# Minibinder mutations against S-adenosylmethionine decarboxylase proenzyme

The target is S-adenosylmethionine decarboxylase proenzyme.

Target sequence: MNALGKHLILELKDCDAILLDNLDFIRESMLHAASSTGATVIGDTFHKFSPQGVTGVVAIAESHLCIHTWPEYEYAAADIFTCGESFDPNDAADEIIERLKSKTPSKTELIRGILPHLTEIPTY

Starting binder sequence: GQLSPERRRVLKNFLRFAFEEYEEAGGNEGRKAIILFEILLFIKIMFPDIPLDFSEENSLEELREVFREALKNPEFREIVEEVLS

Modelled complex:
Amino acid sequence: MNALGKHLILELKDCDAILLDNLDFIRESMLHAASSTGATVIGDTFHKFSPQGVTGVVAIAESHLCIHTWPEYEYAAADIFTCGESFDPNDAADEIIERLKSKTPSKTELIRGILPHLTEIPTY
Amino acid sequence: GQLSPERRRVLKNFLRFAFEEYEEAGGNEGRKAIILFEILLFIKIMFPDIPLDFSEENSLEELREVFREALKNPEFREIVEEVLS
């Protein structure tokens, strides 16, 4: 891999369940976090689950952000992936934490970018 | 149709992360379904012309079949092969 990849894992506990189940709010929050912190947004798609919950992906020039919400647990899991140095994922993470109003957020950084020998690709 | 060099690079980077997570999920089929759902959403961003029909009601195996349908697109298949090489 030509550049080190970063994976920032957000566990957002004690969120407002109504906000976590609001598709437009989650989409706007993720897009705002990406764009206001310097990422170039390429596209997005978000899906509302039944009976509740939202999953979404935002494509950016540096890689992507994604989020999954479980309103029934007042919990969201968000991930910020970047390959390069032009975008600091911590800035976007701080915006997501603020927007979703988690009372108990956690943030973990992993260095990624080494593919193992893959045997479980969804081709078979 | 062809992806710009920028979009191609972004898709390759996404797939490297997503395939690594998929492998690391091991026997956790629920986690694999979430990851594969993300992959299919990303394909919809990058290849809006590929007809993908899937939802949260689909099993992991049904989502795998949708991914196999996406691989019929020659450009997407080439990119996947490059990531795995």
């Amino acid at each position: 891999m030509n550049a080190l990849g970063k994976h920032l894992i957000l566990e957002l506990k004690d969120c407002d369940a109504i906000l976590l189940d609001n598709l437009d709010f989650i989409r706007e929050s993720m897009l705002h976090a990406a764009s206001s912190t310097g990422a170039t947004v390429i596209g997005d798609t978000f899906h509302k689950f039944s009976p509740q919950g939202v999953t979404g992906v935002v494509a950016i020039a540096e890689s992507h952000l994604c989020i999954h919400t479980w309103p029934e647990y007042e919990y969201a899991a968000a991930d910020i992936f970047t390959c390069g140095e032009s975008f600091d994922p911590n800035d976007a993470a701080d915006e997501i934490i603020e927007r979703l109003k988690s009372k108990t957020p956690s943030k973990t950084e992993l260095i990624r970018g080494i593919l193992p020998h893959l045997t479980e690709i969804p081709t078979y | 149709g062809q992806l710009s060099p920028e979009r191609r690079r972004v898709l390759k980077n996404f797939l490297r992360f997503a395939f690594e997570e998929y492998e690391e999920a091991g026997g956790n089929e629920g986690r694999k379904a979430i990851i594969l759902f993300e992959i299919l959403l990303f394909i919809k961003i990058m290849f809006p012309d590929i007809p993908l029909d899937f939802s949260e009601e689909n099993s992991l195996e049904e989502l795998r079949e949708v991914f196999r349908e996406a691989l019929k697109n020659p450009e997407f298949r080439e990119i996947v092969e490059e990531v795995l090489s």

All structures and binding effects here are computed, not measured.

## Glutamate 24 to asparagine

What does a neutral amide do at this site in the binder's first helix? It is predicted to impair binding. Glu24 forms a salt bridge with target Arg112, which the shorter, uncharged asparagine only grazes. Binder Glu21 pairs with Arg112 instead but leaves target Phe81, apparently a poor trade. The starting design remains the current lead.

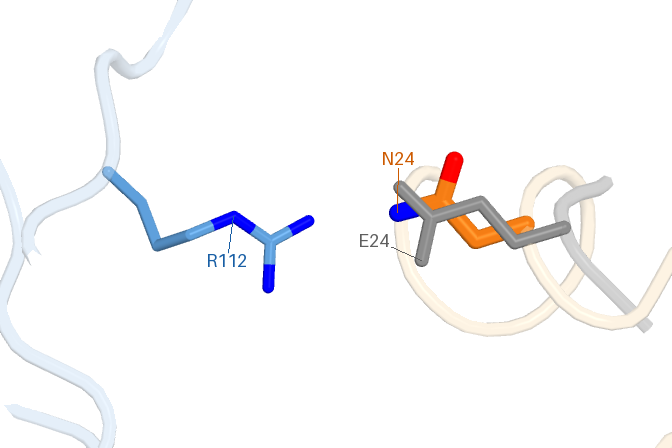
Glutamate 24 to asparagine beside target Arg112, with the old side chain gray, the new one orange and the target blue. Dashes in these pictures mark polar contacts in a single prediction; the text goes by what most predictions agree on, which may be fewer bonds.

## Arginine 9 to glutamine

Can glutamine replace this first-helix arginine? The modelled interaction gets weaker. Arg9 donates a hydrogen bond to the backbone of target Ala61, whereas glutamine makes no lasting contact, probably for lack of reach. The mutation is dropped.

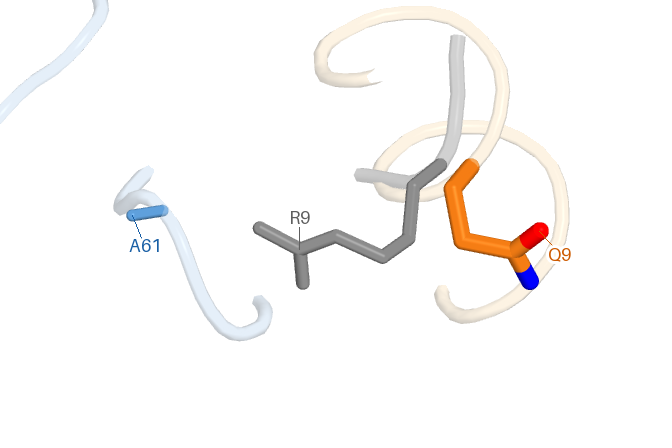
Arginine 9 to glutamine near target Ala61.

## Valine 83 to leucine, leucine 84 to alanine

What if bulk shifts between neighbors in the fourth helix? The variant underperforms in silico and is set aside. Leu84 lies against target Leu118 and Ile121, while the new Leu83 and Ala84 each merely brush Leu118. Lost hydrophobic packing is a plausible cause.

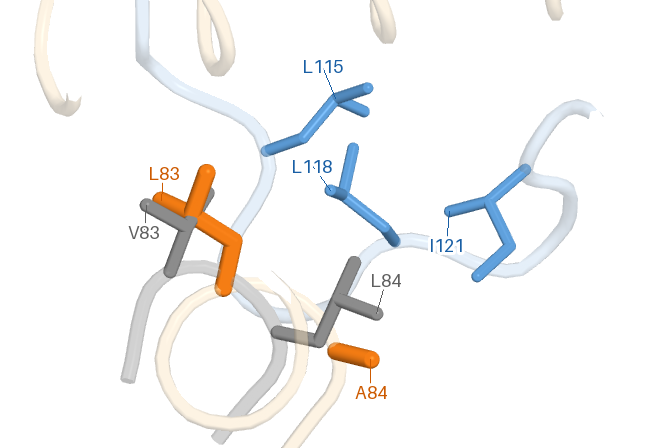
Valine 83 to leucine and leucine 84 to alanine near target Leu115, Leu118 and Ile121.

## Phenylalanine 19 to tyrosine, phenylalanine 37 to glycine, phenylalanine 67 to alanine

How does the binder respond to changes in three helices? The predicted effect is strongly negative, with no reliable binding mode, so the lead stays. Phe19 ordinarily meets target Leu118 and Ile121, Phe37 covers target His47, Phe49 and Thr55, and Phe67 rests on target Pro122. Removing two rings sacrifices much surface, and glycine may loosen the helix, but no single mutation can be blamed.

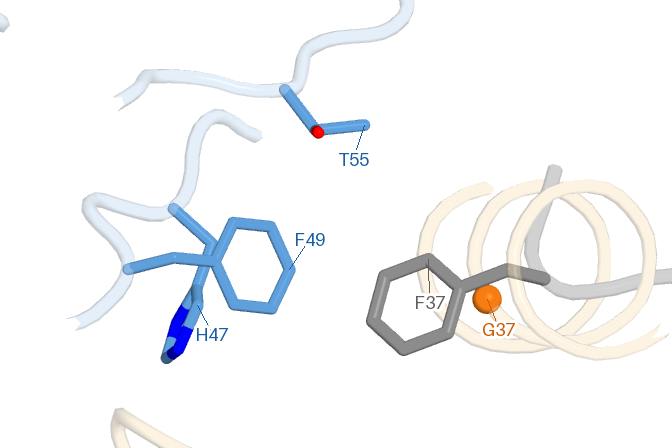
Phenylalanine 37 to glycine beside target His47, Phe49 and Thr55.

## Leucine 41 to valine

Does one carbon matter in the second helix? This mutation is expected to hurt badly and is discarded. Leu41 sits on Thr45 and Val57 in the target's strands, and with valine no dependable complex emerges. Valine's shorter reach and poorer fit to helices may both contribute.

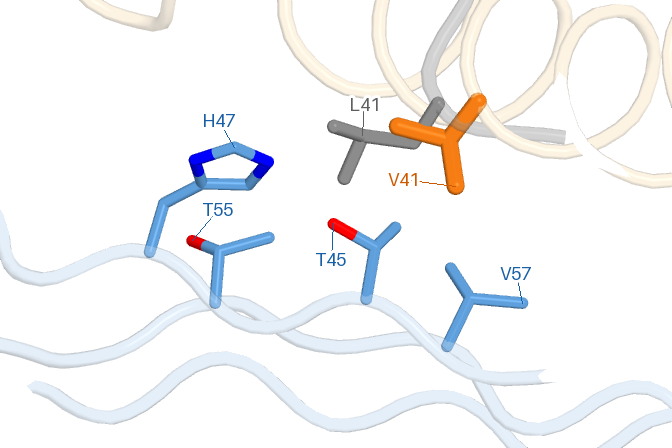
Leucine 41 to valine near target Thr45, His47, Thr55 and Val57.

## Arginine 16 to alanine

What follows from trimming this first-helix side chain? Predicted binding suffers, and the lead is unchanged. Arg16 rests against target Leu115, a contact alanine loses. Arginine's long carbon stem probably serves as packing surface here.

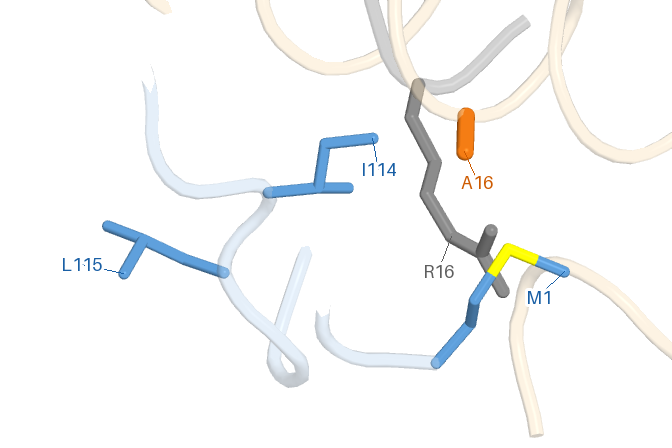
Arginine 16 to alanine near target Ile114 and Leu115.

## Asparagine 13 to tyrosine

How does an aromatic ring fare here in the first helix? It underperforms in silico and is not kept. Tyrosine retains asparagine's contact with target Cys83 and adds Phe81. However, binder Arg7 loses its hydrogen bond to the backbone of target Ile42, and binder Val10 loses its packing there, suggesting that the ring displaces the helix.

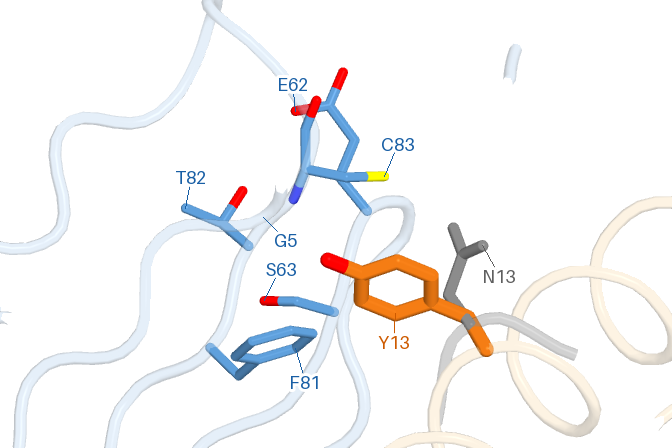
Asparagine 13 to tyrosine near target Phe81 and Cys83.

## Phenylalanine 19 to leucine, tyrosine 22 to glutamate, glutamate 56 to glutamine

What do two first-helix mutations and a loop mutation do together? They are predicted to impair binding severely, yield no trustworthy placement and are dropped. In the lead, Phe19 and Tyr22 meet the target's Leu118, Ile121 and Pro122, while Glu56 hydrogen-bonds to target His47. Losing both rings beside a nonpolar loop could be costly, though the effects cannot be separated.

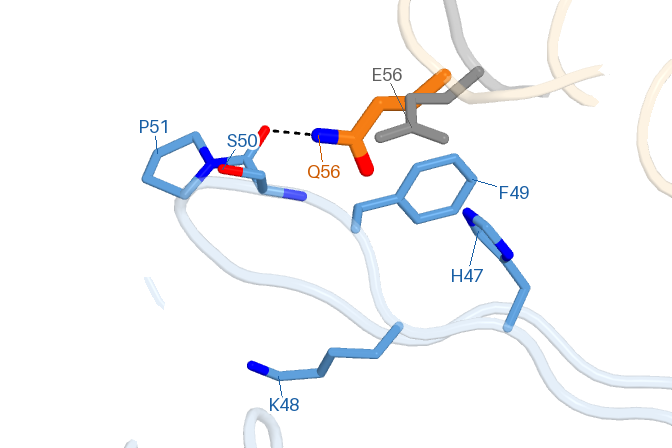
Glutamate 56 to glutamine near target His47 and Phe49.

## Phenylalanine 17 to asparagine, glutamate 21 to phenylalanine, glutamate 23 to serine

Can the first helix carry a ring one turn farther along? This variant is expected to hurt greatly, and the lead stands. Phe17 nestles among target residues including Gly5, His64, Phe81 and Arg112, while Glu21 touches target Phe81 and Glu23 target Leu118. The variant has no convincing docked structure. A small polar residue at 17 is a likely culprit, but is not tested alone.

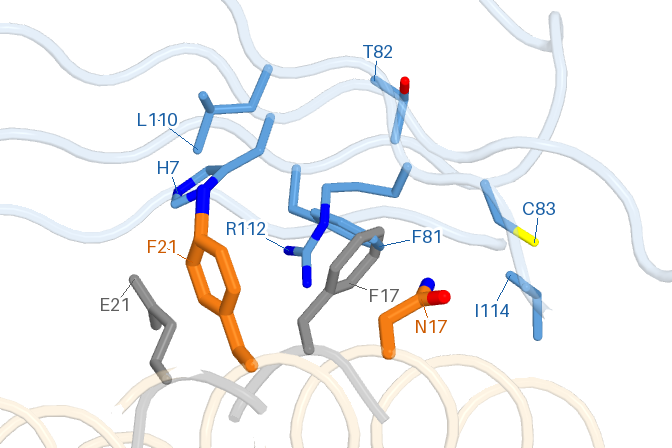
Phenylalanine 17 to asparagine and glutamate 21 to phenylalanine near target Phe81, Cys83 and Arg112.

## Glutamine 2 to lysine, phenylalanine 76 to leucine

What happens with mutations in the opening loop and fourth helix? The predicted effect is negative, so neither is retained. Neither position holds onto the target before or after, and the contacts do not explain the result.

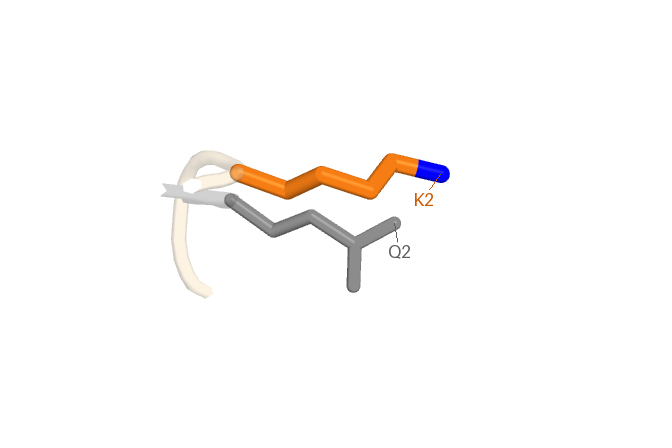
Glutamine 2 to lysine, with no target residue close enough to draw.

## Isoleucine 34 to glutamate, phenylalanine 67 to tyrosine

How does added polarity in the second and third helices play out? The pair is predicted to improve binding and becomes the current lead. Glu34 keeps isoleucine's contact with target His68, a residue suited to polar partners. Tyr67 still covers target Pro122 and also reaches Ile121. Either mutation, or both, could account for the gain.

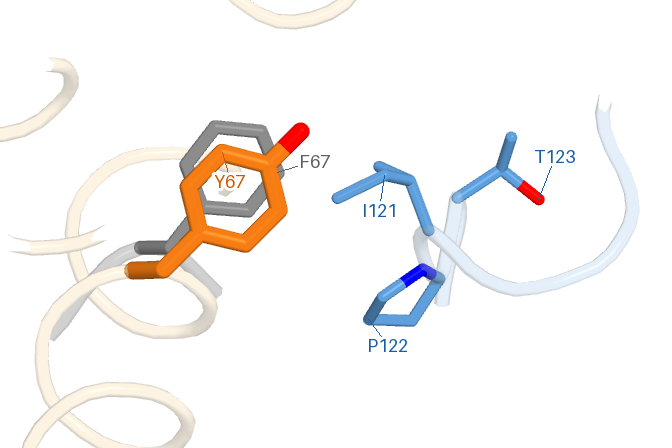
Phenylalanine 67 to tyrosine beside target Ile121, Pro122 and Thr123.

## Glutamate 20 to tyrosine, glutamate 56 to tryptophan

Can aromatics replace these helix and loop acids? The variant underperforms drastically in silico and is discarded. In the current lead, Glu20 hydrogen-bonds to the backbone of target Gly113, and Glu56 to target His47 and the Ser50 backbone. Bulky rings may disrupt these polar sites, but without a reliable modelled complex the cause is uncertain.

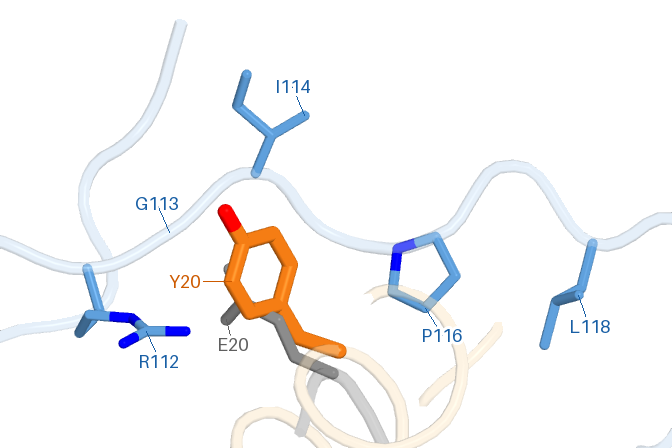
Glutamate 20 to tyrosine near target Arg112 and Gly113.

## Valine 10 to leucine, tyrosine 22 to leucine, leucine 41 to methionine

What comes of reshaping three side chains in the first two helices? The modelled interaction gets much weaker, and the lead holds. Position 10 moves from target Ile42 and Ala61 to Ile60 and Ser63, while binder Arg7 loses its hydrogen bond to target Ile42. Position 22 trades target Glu120 for Tyr124, and Met41 adds target Gly56. The first helix may be poorly seated, despite the new contacts.

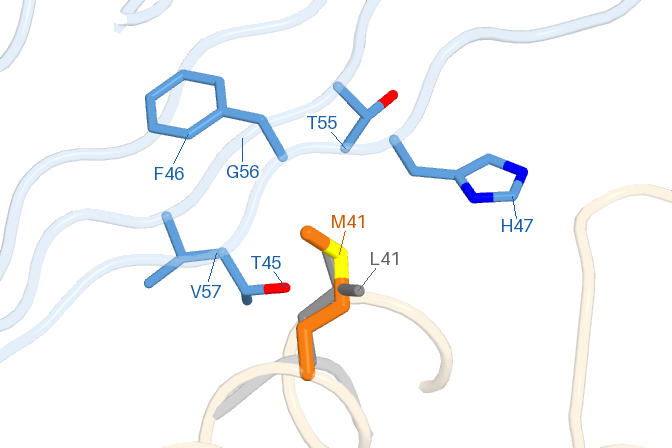
Leucine 41 to methionine near target Thr45, Thr55, Gly56 and Val57.

## Phenylalanine 17 to tyrosine, glutamate 20 to isoleucine, isoleucine 45 to glutamine

How do these polarity swaps in the first two helices fare? Their predicted effect is sharply negative, with no credible binding mode, and none is kept. Tyrosine brings a hydroxyl to Phe17's closely surrounded site, and isoleucine cannot supply Glu20's side-chain hydrogen bonding. Glutamine makes position 45 polar where it lay across target Gly43, Asp44, Thr45 and Ala59. Any of these could contribute.

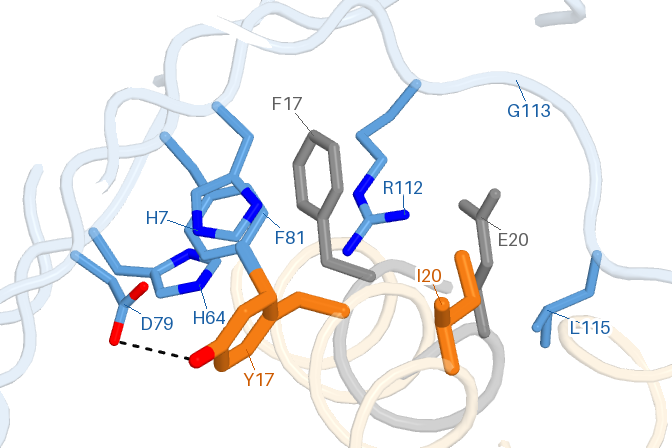
Phenylalanine 17 to tyrosine and glutamate 20 to isoleucine near target His64, Phe81, Arg112 and Gly113.

## Glutamate 21 to glutamine

What does removing this first-helix charge do? It is expected to help, and the variant takes over as the current lead. Glu21 touches target Phe81 but sits near the negatively charged target Asp79. The similarly shaped glutamine keeps the packing and probably relieves the repulsion.

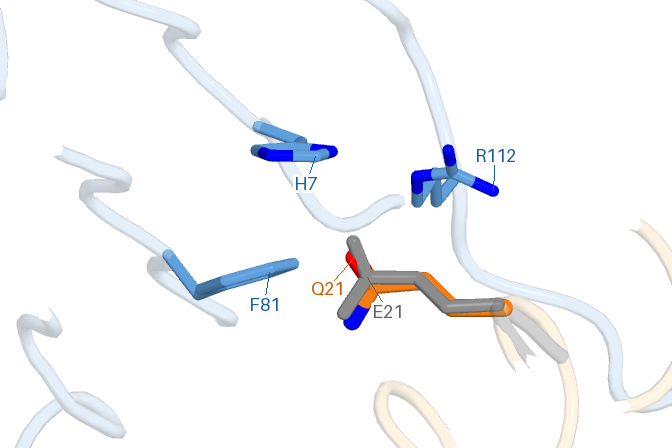
Glutamate 21 to glutamine near target His7, Phe81 and Arg112.

## Phenylalanine 42 to methionine, glutamate 57 to alanine, arginine 64 to lysine

What results from altering the second helix, a loop and the third helix? The variant outperforms in silico, and all three mutations carry forward. Phe42 touches target Val57, Ala59 and His64, whereas Met42 keeps only Ala59. Positions 57 and 64 make no lasting target contact in either form.

Binder Glu34, Leu41 and Lys44 gain target Trp70, Gly56 and Thr45, respectively, while binder Glu56 lets go of the target. Flexible methionine may let the second helix settle better, though its role is not isolated.

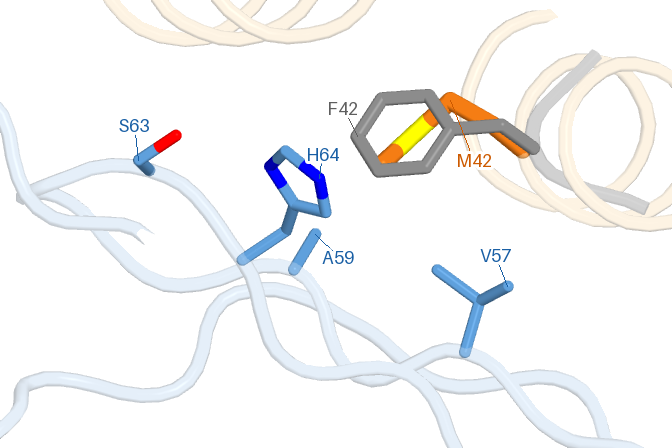
Phenylalanine 42 to methionine near target Val57, Ala59 and His64.

## Serine 55 to glutamine

Does a longer side chain in this loop matter? Predicted binding is essentially unchanged, so the lead stays. Glutamine lies against target His47, which serine only skims, but binder Arg68 loses its hydrogen bond to the backbone of target Tyr124. These shifts may offset each other.

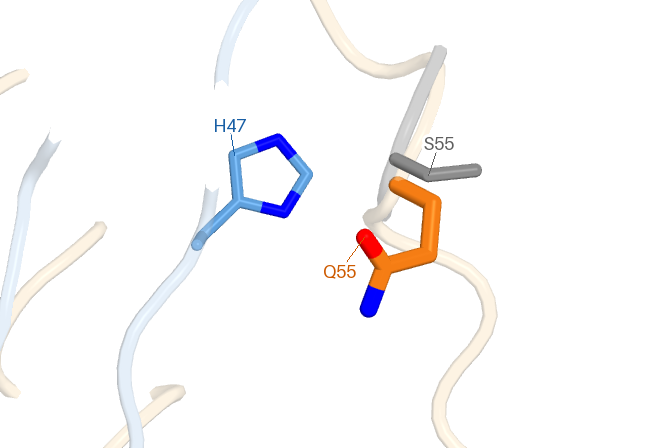
Serine 55 to glutamine beside target His47.

## Phenylalanine 14 to tyrosine, phenylalanine 17 to leucine

What if both first-helix rings change? The pair is predicted to impair binding heavily and is dropped. Tyr14 still meets target His64, but Leu17 keeps only target Phe81, losing Gly5, His64, Cys83 and Arg112. Binder Glu20 also loses its bond to target Gly113. An underfilled site at 17 seems likely, although Tyr14 may contribute.

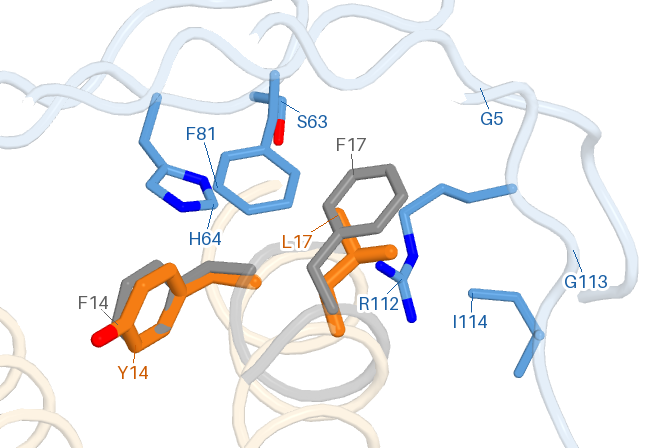
Phenylalanine 14 to tyrosine and phenylalanine 17 to leucine near target Gly5, His64, Phe81 and Arg112.

## The resulting design

The best design carries Gln21, Glu34, Met42, Ala57, Lys64 and Tyr67. It far outperforms the starting binder in silico, with a confidently modelled interface.

Final binder sequence: GQLSPERRRVLKNFLRFAFEQYEEAGGNEGRKAEILFEILLMIKIMFPDIPLDFSEANSLEELKEVYREALKNPEFREIVEEVLS

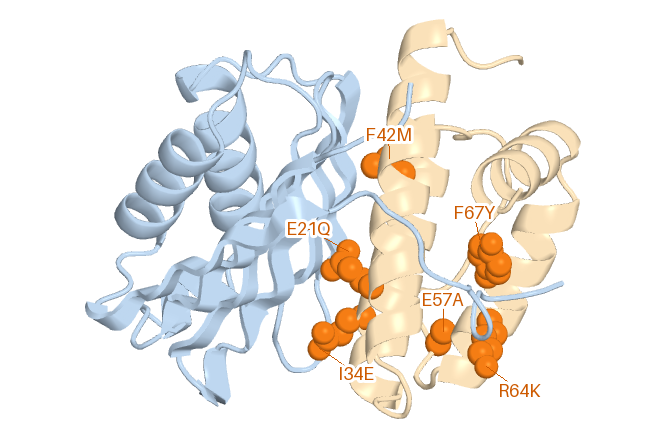
The final complex, with the target pale blue, the binder pale orange and the mutated side chains as orange spheres.

## What this target wants from a binder

The predictions favor leucine at binder position 41, against target Thr45 and Val57, and phenylalanine at 17, beside target His64 and Phe81. Every variant altering either fares much worse in silico, although 17 never changes alone. Binder Phe37 and Ile45 add nonpolar cover on the target's strands, and binder Phe19, Tyr22, Tyr67 and Leu84 line its loop from Leu118 to Pro122.

Among the binder's polar residues, the models prefer long arginines at 9 and 16, glutamates at 20 and 24 facing target Arg112, and neutral glutamine at 21 near target Asp79. Glu34 and Met42 are supported only as parts of combinations.

The predictions argue against shortening position 41, stripping aromatic packing, placing an acid at 21 or adding a bulky ring at 13. A new contact counts for little if it costs established ones nearby.